Scientist: The target is a phosphopantetheine-binding protein from Streptomyces sp. MUSC 14: MNWDKRFEELLREYLPFLGADVPLEDDTDLRVSGLDSLGAVELLGSLEGAYGIHFVDDVLTLDTFATPAALWQTMTRLQQKKAA

The starting design is an antibody Fv: VH: EVQLAESGGGLVQPGGSLRLSCAASGFTINTRSSHWVRQVTGNGLEWVSTISRRGIIFYSDSVKGRFTVSRENAKNALFLQINGLRAGDTAVYYCARGLEPSSSAFDLWGRGTLVTVSS VL: DIQMTQSPSSLSASLGDRVTITCRASQTNTFPVNWYQQKPGKAPKLLIYGNSRLQIGVPSRFSGSGSGTDFTLTISSLQPEDFATYYCQQQGIFKPPTFGQGTRLEIK

Folding the sequences together gives this model.
Amino acid sequence: MNWDKRFEELLREYLPFLGADVPLEDDTDLRVSGLDSLGAVELLGSLEGAYGIHFVDDVLTLDTFATPAALWQTMTRLQQKKAA
Amino acid sequence: EVQLAESGGGLVQPGGSLRLSCAASGFTINTRSSHWVRQVTGNGLEWVSTISRRGIIFYSDSVKGRFTVSRENAKNALFLQINGLRAGDTAVYYCARGLEPSSSAFDLWGRGTLVTVSS
Amino acid sequence: DIQMTQSPSSLSASLGDRVTITCRASQTNTFPVNWYQQKPGKAPKLLIYGNSRLQIGVPSRFSGSGSGTDFTLTISSLQPEDFATYYCQQQGIFKPPTFGQGTRLEIK
Repeated sequence: MNWDKRFEELLREYLPFLGADVPLEDDTDLRVSGLDSLGAVELLGSLEGAYGIHFVDDVLTLDTFATPAALWQTMTRLQQKKAA
Repeated sequence: EVQLAESGGGLVQPGGSLRLSCAASGFTINTRSSHWVRQVTGNGLEWVSTISRRGIIFYSDSVKGRFTVSRENAKNALFLQINGLRAGDTAVYYCARGLEPSSSAFDLWGRGTLVTVSS
Repeated sequence: DIQMTQSPSSLSASLGDRVTITCRASQTNTFPVNWYQQKPGKAPKLLIYGNSRLQIGVPSRFSGSGSGTDFTLTISSLQPEDFATYYCQQQGIFKPPTFGQGTRLEIK
């Protein structure tokens, strides 16, 4: 998965257990890396502001926050809908 | 010393109101999430309310509509306005801090303030 | 909301014993569990966060593990200061945390 630098910087703010030297991979487990429920809510707000998107109810699932790939794919889909 | 200190508890009649305060020292209140948790004597912990670092507010269903949490950065303090009090609201009320800026793991707790609703 | 059920609700143990306390969540695929210790008349104290991470100042005889719906707190060799009530804490989907009902640990 080829996400931009801004996405990675924002996501890492909510992954306190992921070492700064550890690469963020497509299948990195976000919850094991320190993302919790309150962190997920705050991350959504940050992504909405940064990318001009709105997370609708049908994407607000635990699977969306499982890995960076899952989250990025959801964001890309929402960006495409916004642009259309 | 990093601390939280609750105040404002007391004896109140059913239907009454109190305003609980939580003063933070040694850190800035809005850099972390803030929480209210209560405990009936001899019973377990019950989460009451959260205000996130960014200001997103949550309430437990048992207090929604009656309790209002707020944070006043100039006072470095968290507040809980508690209205429409019932016997079931009798408890020690703790304020607590999130471990990370956006975390529901509570790494710092105050000593609690007792609210008693007379029957 | 996710419900947390602790087992046992109370436990008597001797110094030096290995003690295990279990929390079961009502749903799978949940956020990490945290554990707290509370002594009479005191506020809770965070022991374990993120399922298994030790809070600063907590002795290494405390450990946490688990995944899915089942989570455990273990004290490898019980000490006098460990007699307390222990609570797990679970985080629901986009909801603030809920606590287990507690496990009271007493001296045998």

How does it sit?

Colleague: All structures and binding effects here come from computation rather than measurement. H: and L: mark the antibody's heavy and light chains, each numbered sequentially; unprefixed residues are the target's. CDR-H2 covers helical L38, V41 and E42, while CDR-H3 hydrogen-bonds to D36 and E42. The light chain surrounds S37 and reaches F17, R31 and L62.

Scientist: What does H:S102R do? This CDR-H3 serine touches Y14 and hydrogen-bonds to E42.

Colleague: Predicted binding is greatly reduced, and no reliable pose emerges. Arginine could pair with glutamate, but probably lacks room here.

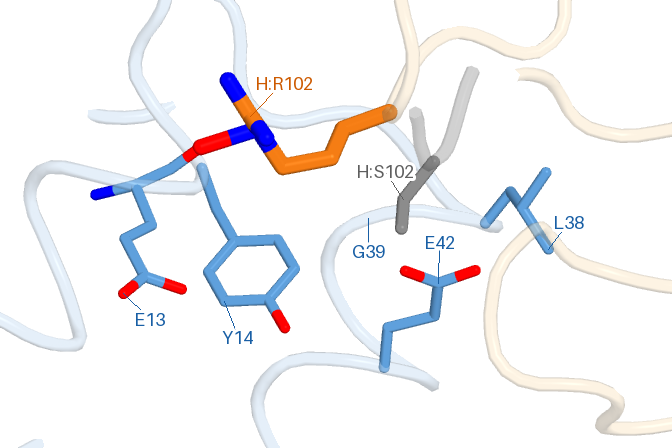
H:S102R near Y14, L38 and E42, with the old side chain gray, the new orange and target residues blue. In every panel, a dashed line is a polar contact in that particular model; only those that persist from model to model count as bonds in the text.

Scientist: And H:S33E with H:S102W? The first serine, in CDR-H1, only grazes L38; the second meets Y14 and E42.

Colleague: This variant is predicted to bind far worse and cannot be placed confidently. Tryptophan's bulk may be responsible, though the substitutions aren't separated.

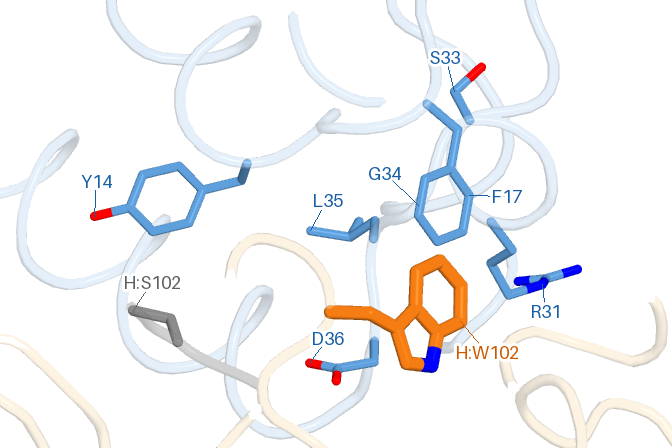
H:S102W overlaid on the earlier design's pose, near Y14, F17 and D36.

Scientist: In CDR-H2, H:S52 lies against L38 and hydrogen-bonds to E42. What about H:S52R?

Colleague: Predicted binding is much reduced, with no dependable pose. Serine's short hydroxyl likely reaches E42 in a space too tight for arginine.

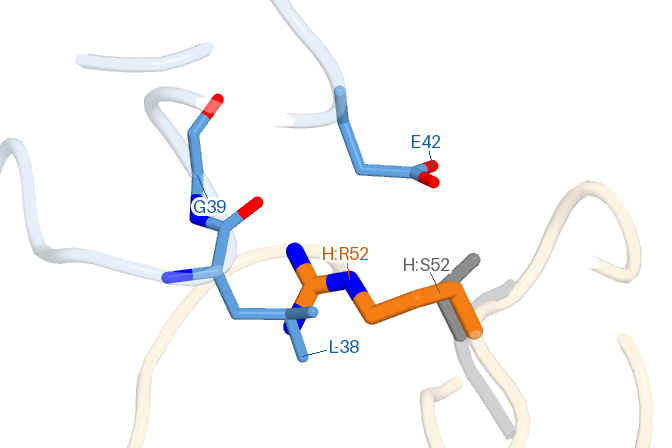
H:S52R overlaid on the earlier design's pose, near L38, G39 and E42.

Scientist: L:F31I changes a CDR-L1 ring touching R31, L35, D36, S37 and L62. What follows?

Colleague: It is predicted to bind worse, so the starting design remains our template. Its placement is uncertain; a smaller, branched side chain presumably cannot span that surface.

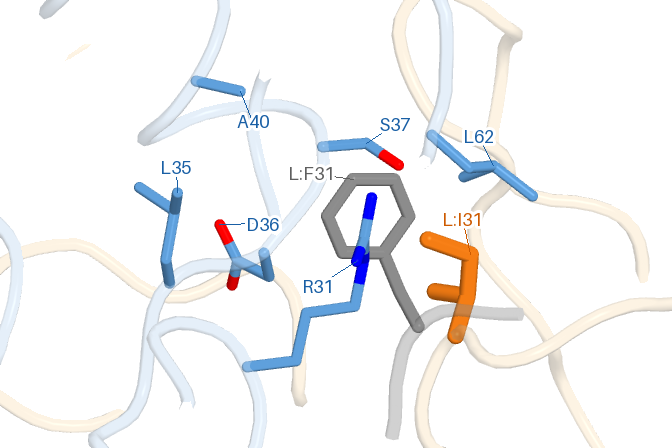
L:F31I among R31, L35, D36, S37 and L62.

Scientist: Next door, L:T30 just brushes R31 and L62. How does L:T30F fare?

Colleague: Predicted binding is improved, and this becomes the template. Phenylalanine rests against R31, L62 and F65, while its backbone hydrogen-bonds to R31. The ring probably buries a nonpolar patch that threonine leaves open. Elsewhere, H:R53 gains a hydrogen bond to Y14 and a salt bridge with E42, and H:P101 meets Y14.

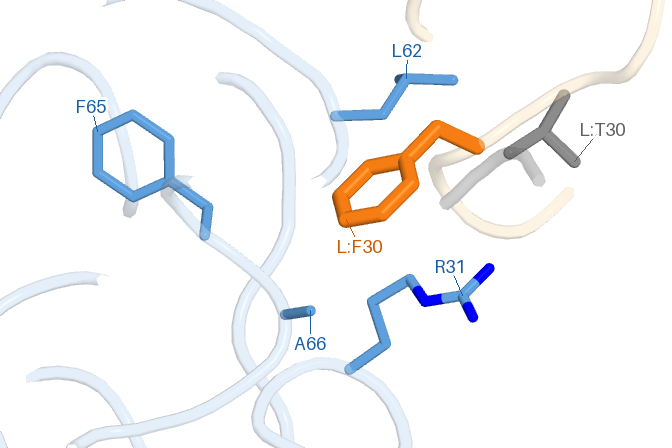
L:T30F beside R31, L62 and F65.

Scientist: What about H:F58L, where the CDR-H2 ring contacts V41?

Colleague: Predicted binding is essentially unchanged, and the template keeps phenylalanine. Leucine leaves V41 and only skims L38, suggesting that this ring contributes little.

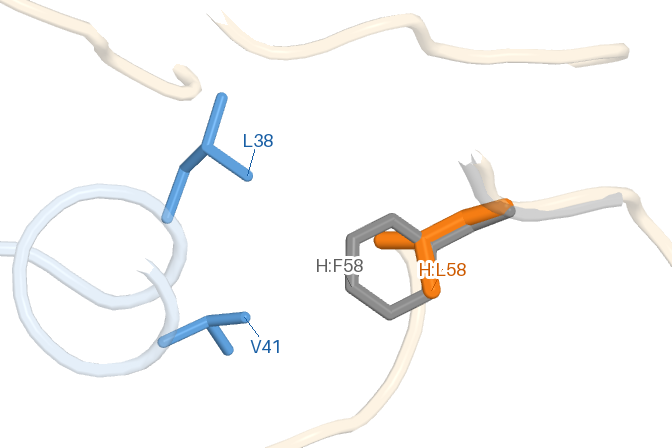
H:F58L beside L38 and V41.

Scientist: In that loop, H:R54 now hydrogen-bonds to S46 and holds E42 through packing and a backbone hydrogen bond. What does H:R54L give?

Colleague: A variant predicted to bind better, which becomes the template. Leucine keeps both E42 contacts and drops the S46 bond, while L:Q91 gains packing against S37. Arginine's polar tip appears dispensable, though the contacts don't clearly explain the gain.

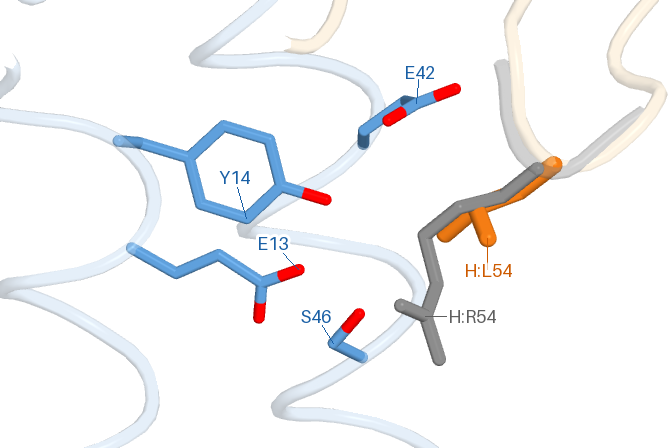
H:R54L near Y14, E42 and S46.

Scientist: And H:S102N? In this template the serine touches L38 and E42, hydrogen-bonding to the latter.

Colleague: That reduces predicted binding. Asparagine touches Y14 and forms a backbone-to-backbone hydrogen bond with G39, but the E42 bond disappears and H:P101 leaves Y14. Even a modestly larger polar group seems a poor replacement for the hydroxyl.

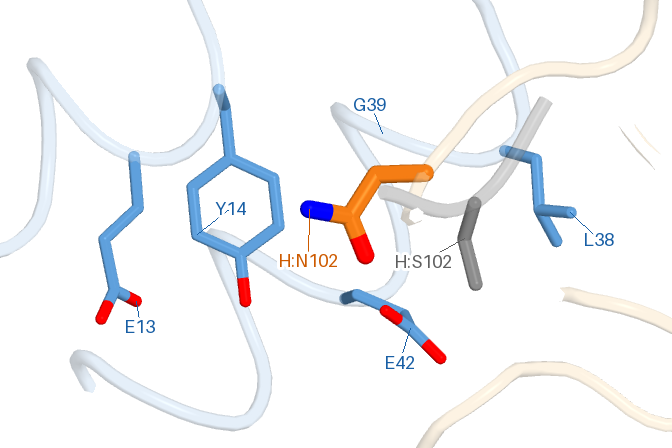
H:S102N near Y14, G39 and E42.

Scientist: H:L54K replaces the new leucine lying against E42. What happens?

Colleague: Predicted binding is about the same, so leucine stays. Lysine preserves the E42 contacts and hydrogen-bonds to Y14 and S46, while L:F31 and L:I93 reach F65. The added bonds may only repay the cost of shedding water. Since lysine matches leucine, positive charge alone is unlikely to be arginine's drawback.

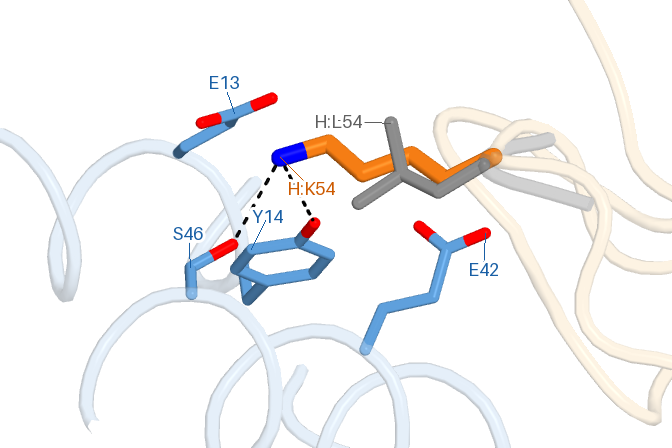
H:L54K near Y14, E42 and S46.

Scientist: How about H:R53N with L:I93V? The arginine forms salt bridges with E13 and E42 and hydrogen-bonds to Y14; the CDR-L3 isoleucine grazes S37 and L60.

Colleague: Together they are predicted to bind worse. Asparagine retains only a backbone bond to E42, and valine makes no lasting contact. Contacts around S37 rearrange, H:E100 meets P16, and H:P101 loses Y14. The missing salt bridges are a plausible cause, but neither substitution is tested alone.

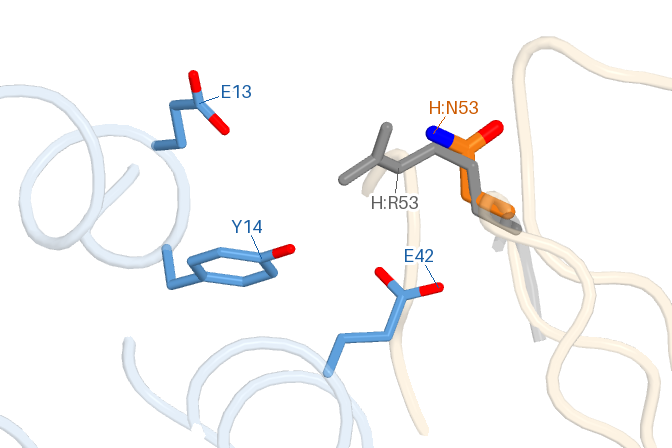
H:R53N near E13, Y14 and E42.

Scientist: In CDR-L3, L:F94 nestles against V41, L44, L60 and F65. What does L:F94Y do?

Colleague: It leaves predicted binding roughly unchanged and isn't carried forward. Tyrosine keeps only V41 and L44, while L:F31 picks up F65. S37 gains hydrogen bonds from H:S104 and L:Q91 but loses one from L:G92, so the changes may offset each other.

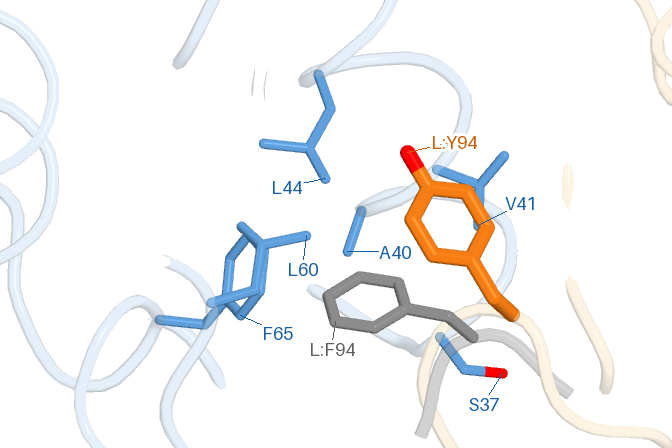
L:F94Y among V41, L44, L60 and F65.

Scientist: And that same L:F94Y with L:P32V, whose CDR-L1 proline lightly contacts L35?

Colleague: Predicted binding is sharply reduced, leaving no trustworthy pose. Since tyrosine alone is tolerated, valine or the combination is implicated. Proline's rigidity may hold the neighboring aromatic residues in place.

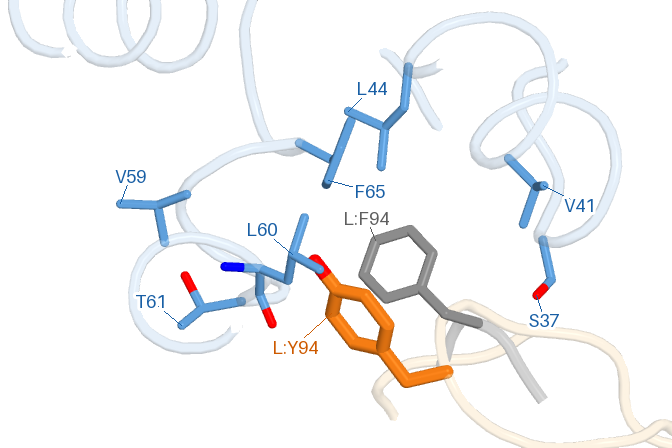
L:F94Y overlaid on the earlier design's pose, near V41, L44 and F65.

Scientist: What of H:I56K with H:S102E? The CDR-H2 isoleucine covers V41 and E42, and the serine hydrogen-bonds to E42.

Colleague: The pair is predicted to bind far worse, without a credible placement. Glutamate could repel E42, and lysine may suit V41 poorly; their shares are unknown.

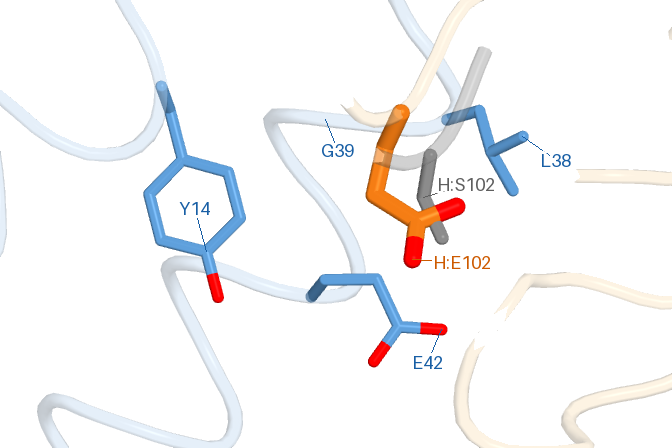
H:S102E near Y14, L38 and E42.

Scientist: H:S52E changes the other serine bonded to E42, beside L38. How does it compare?

Colleague: Predicted binding is greatly reduced, and the pose is unresolved. With both charges disfavored here, crowding is the likely common cause, perhaps compounded by repulsion from E42.

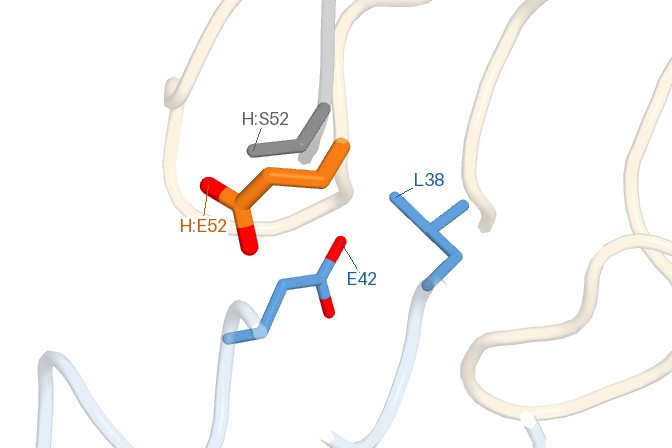
H:S52E beside L38 and E42.

Scientist: What about L:F31W with L:G92D? The ring now contacts R31, L35, D36, S37 and A40; the CDR-L3 glycine's backbone hydrogen-bonds to S37.

Colleague: Predicted binding is improved, and both enter the template. Tryptophan keeps those contacts and adds F65, whereas aspartate loses the bond and merely brushes S37. H:F58 gains L38, L:P32 meets R31, and L:R53 bonds to V32's backbone. Meanwhile, L:F94 loses L44 and L60, and L:Q91 its packing against S37. The broader ring plausibly helps, but neither substitution can be credited alone.

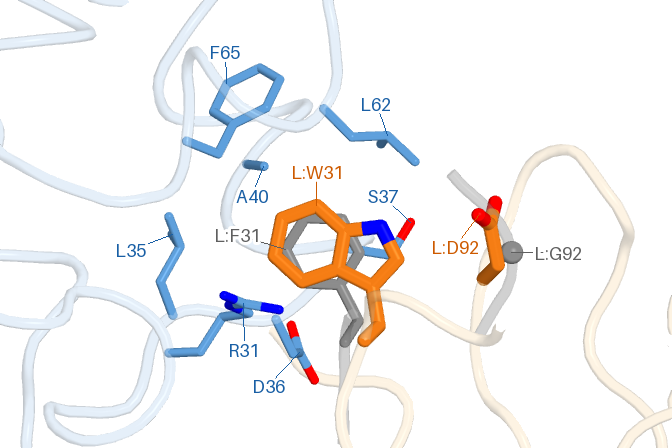
L:F31W and L:G92D near R31, D36, S37 and F65.

Scientist: Which design is best overall?

Colleague: The one carrying H:R54L, L:T30F, L:F31W and L:G92D. It has a confidently modelled interface and is predicted to bind far better than the start: VH: EVQLAESGGGLVQPGGSLRLSCAASGFTINTRSSHWVRQVTGNGLEWVSTISRLGIIFYSDSVKGRFTVSRENAKNALFLQINGLRAGDTAVYYCARGLEPSSSAFDLWGRGTLVTVSS VL: DIQMTQSPSSLSASLGDRVTITCRASQTNFWPVNWYQQKPGKAPKLLIYGNSRLQIGVPSRFSGSGSGTDFTLTISSLQPEDFATYYCQQQDIFKPPTFGQGTRLEIK

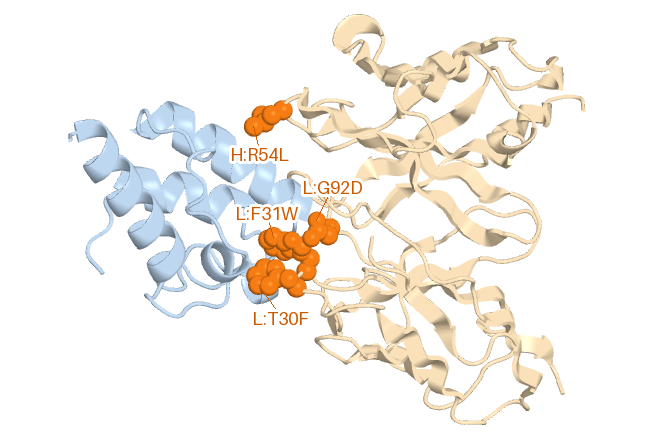
The final complex, with the target pale blue, the binder pale orange and side chains differing from the start as orange spheres.

Scientist: So what does this target want from a binder?

Colleague: Around E42, the predictions favor small hydrogen-bonding serines at H:52 and H:102, probably supported by arginine at H:53, which also reaches E13. At H:54 they prefer leucine or lysine to arginine. Over R31, L62 and F65, they favor aromatic rings at L:30 and L:31, apparently braced by proline at L:32. Near V41 there is some latitude, with leucine tolerated at H:58 and tyrosine at L:94. They argue against trading the L:31 ring for isoleucine and, most strongly, against bulky or charged replacements for the serines facing E42, even when the charge looks complementary.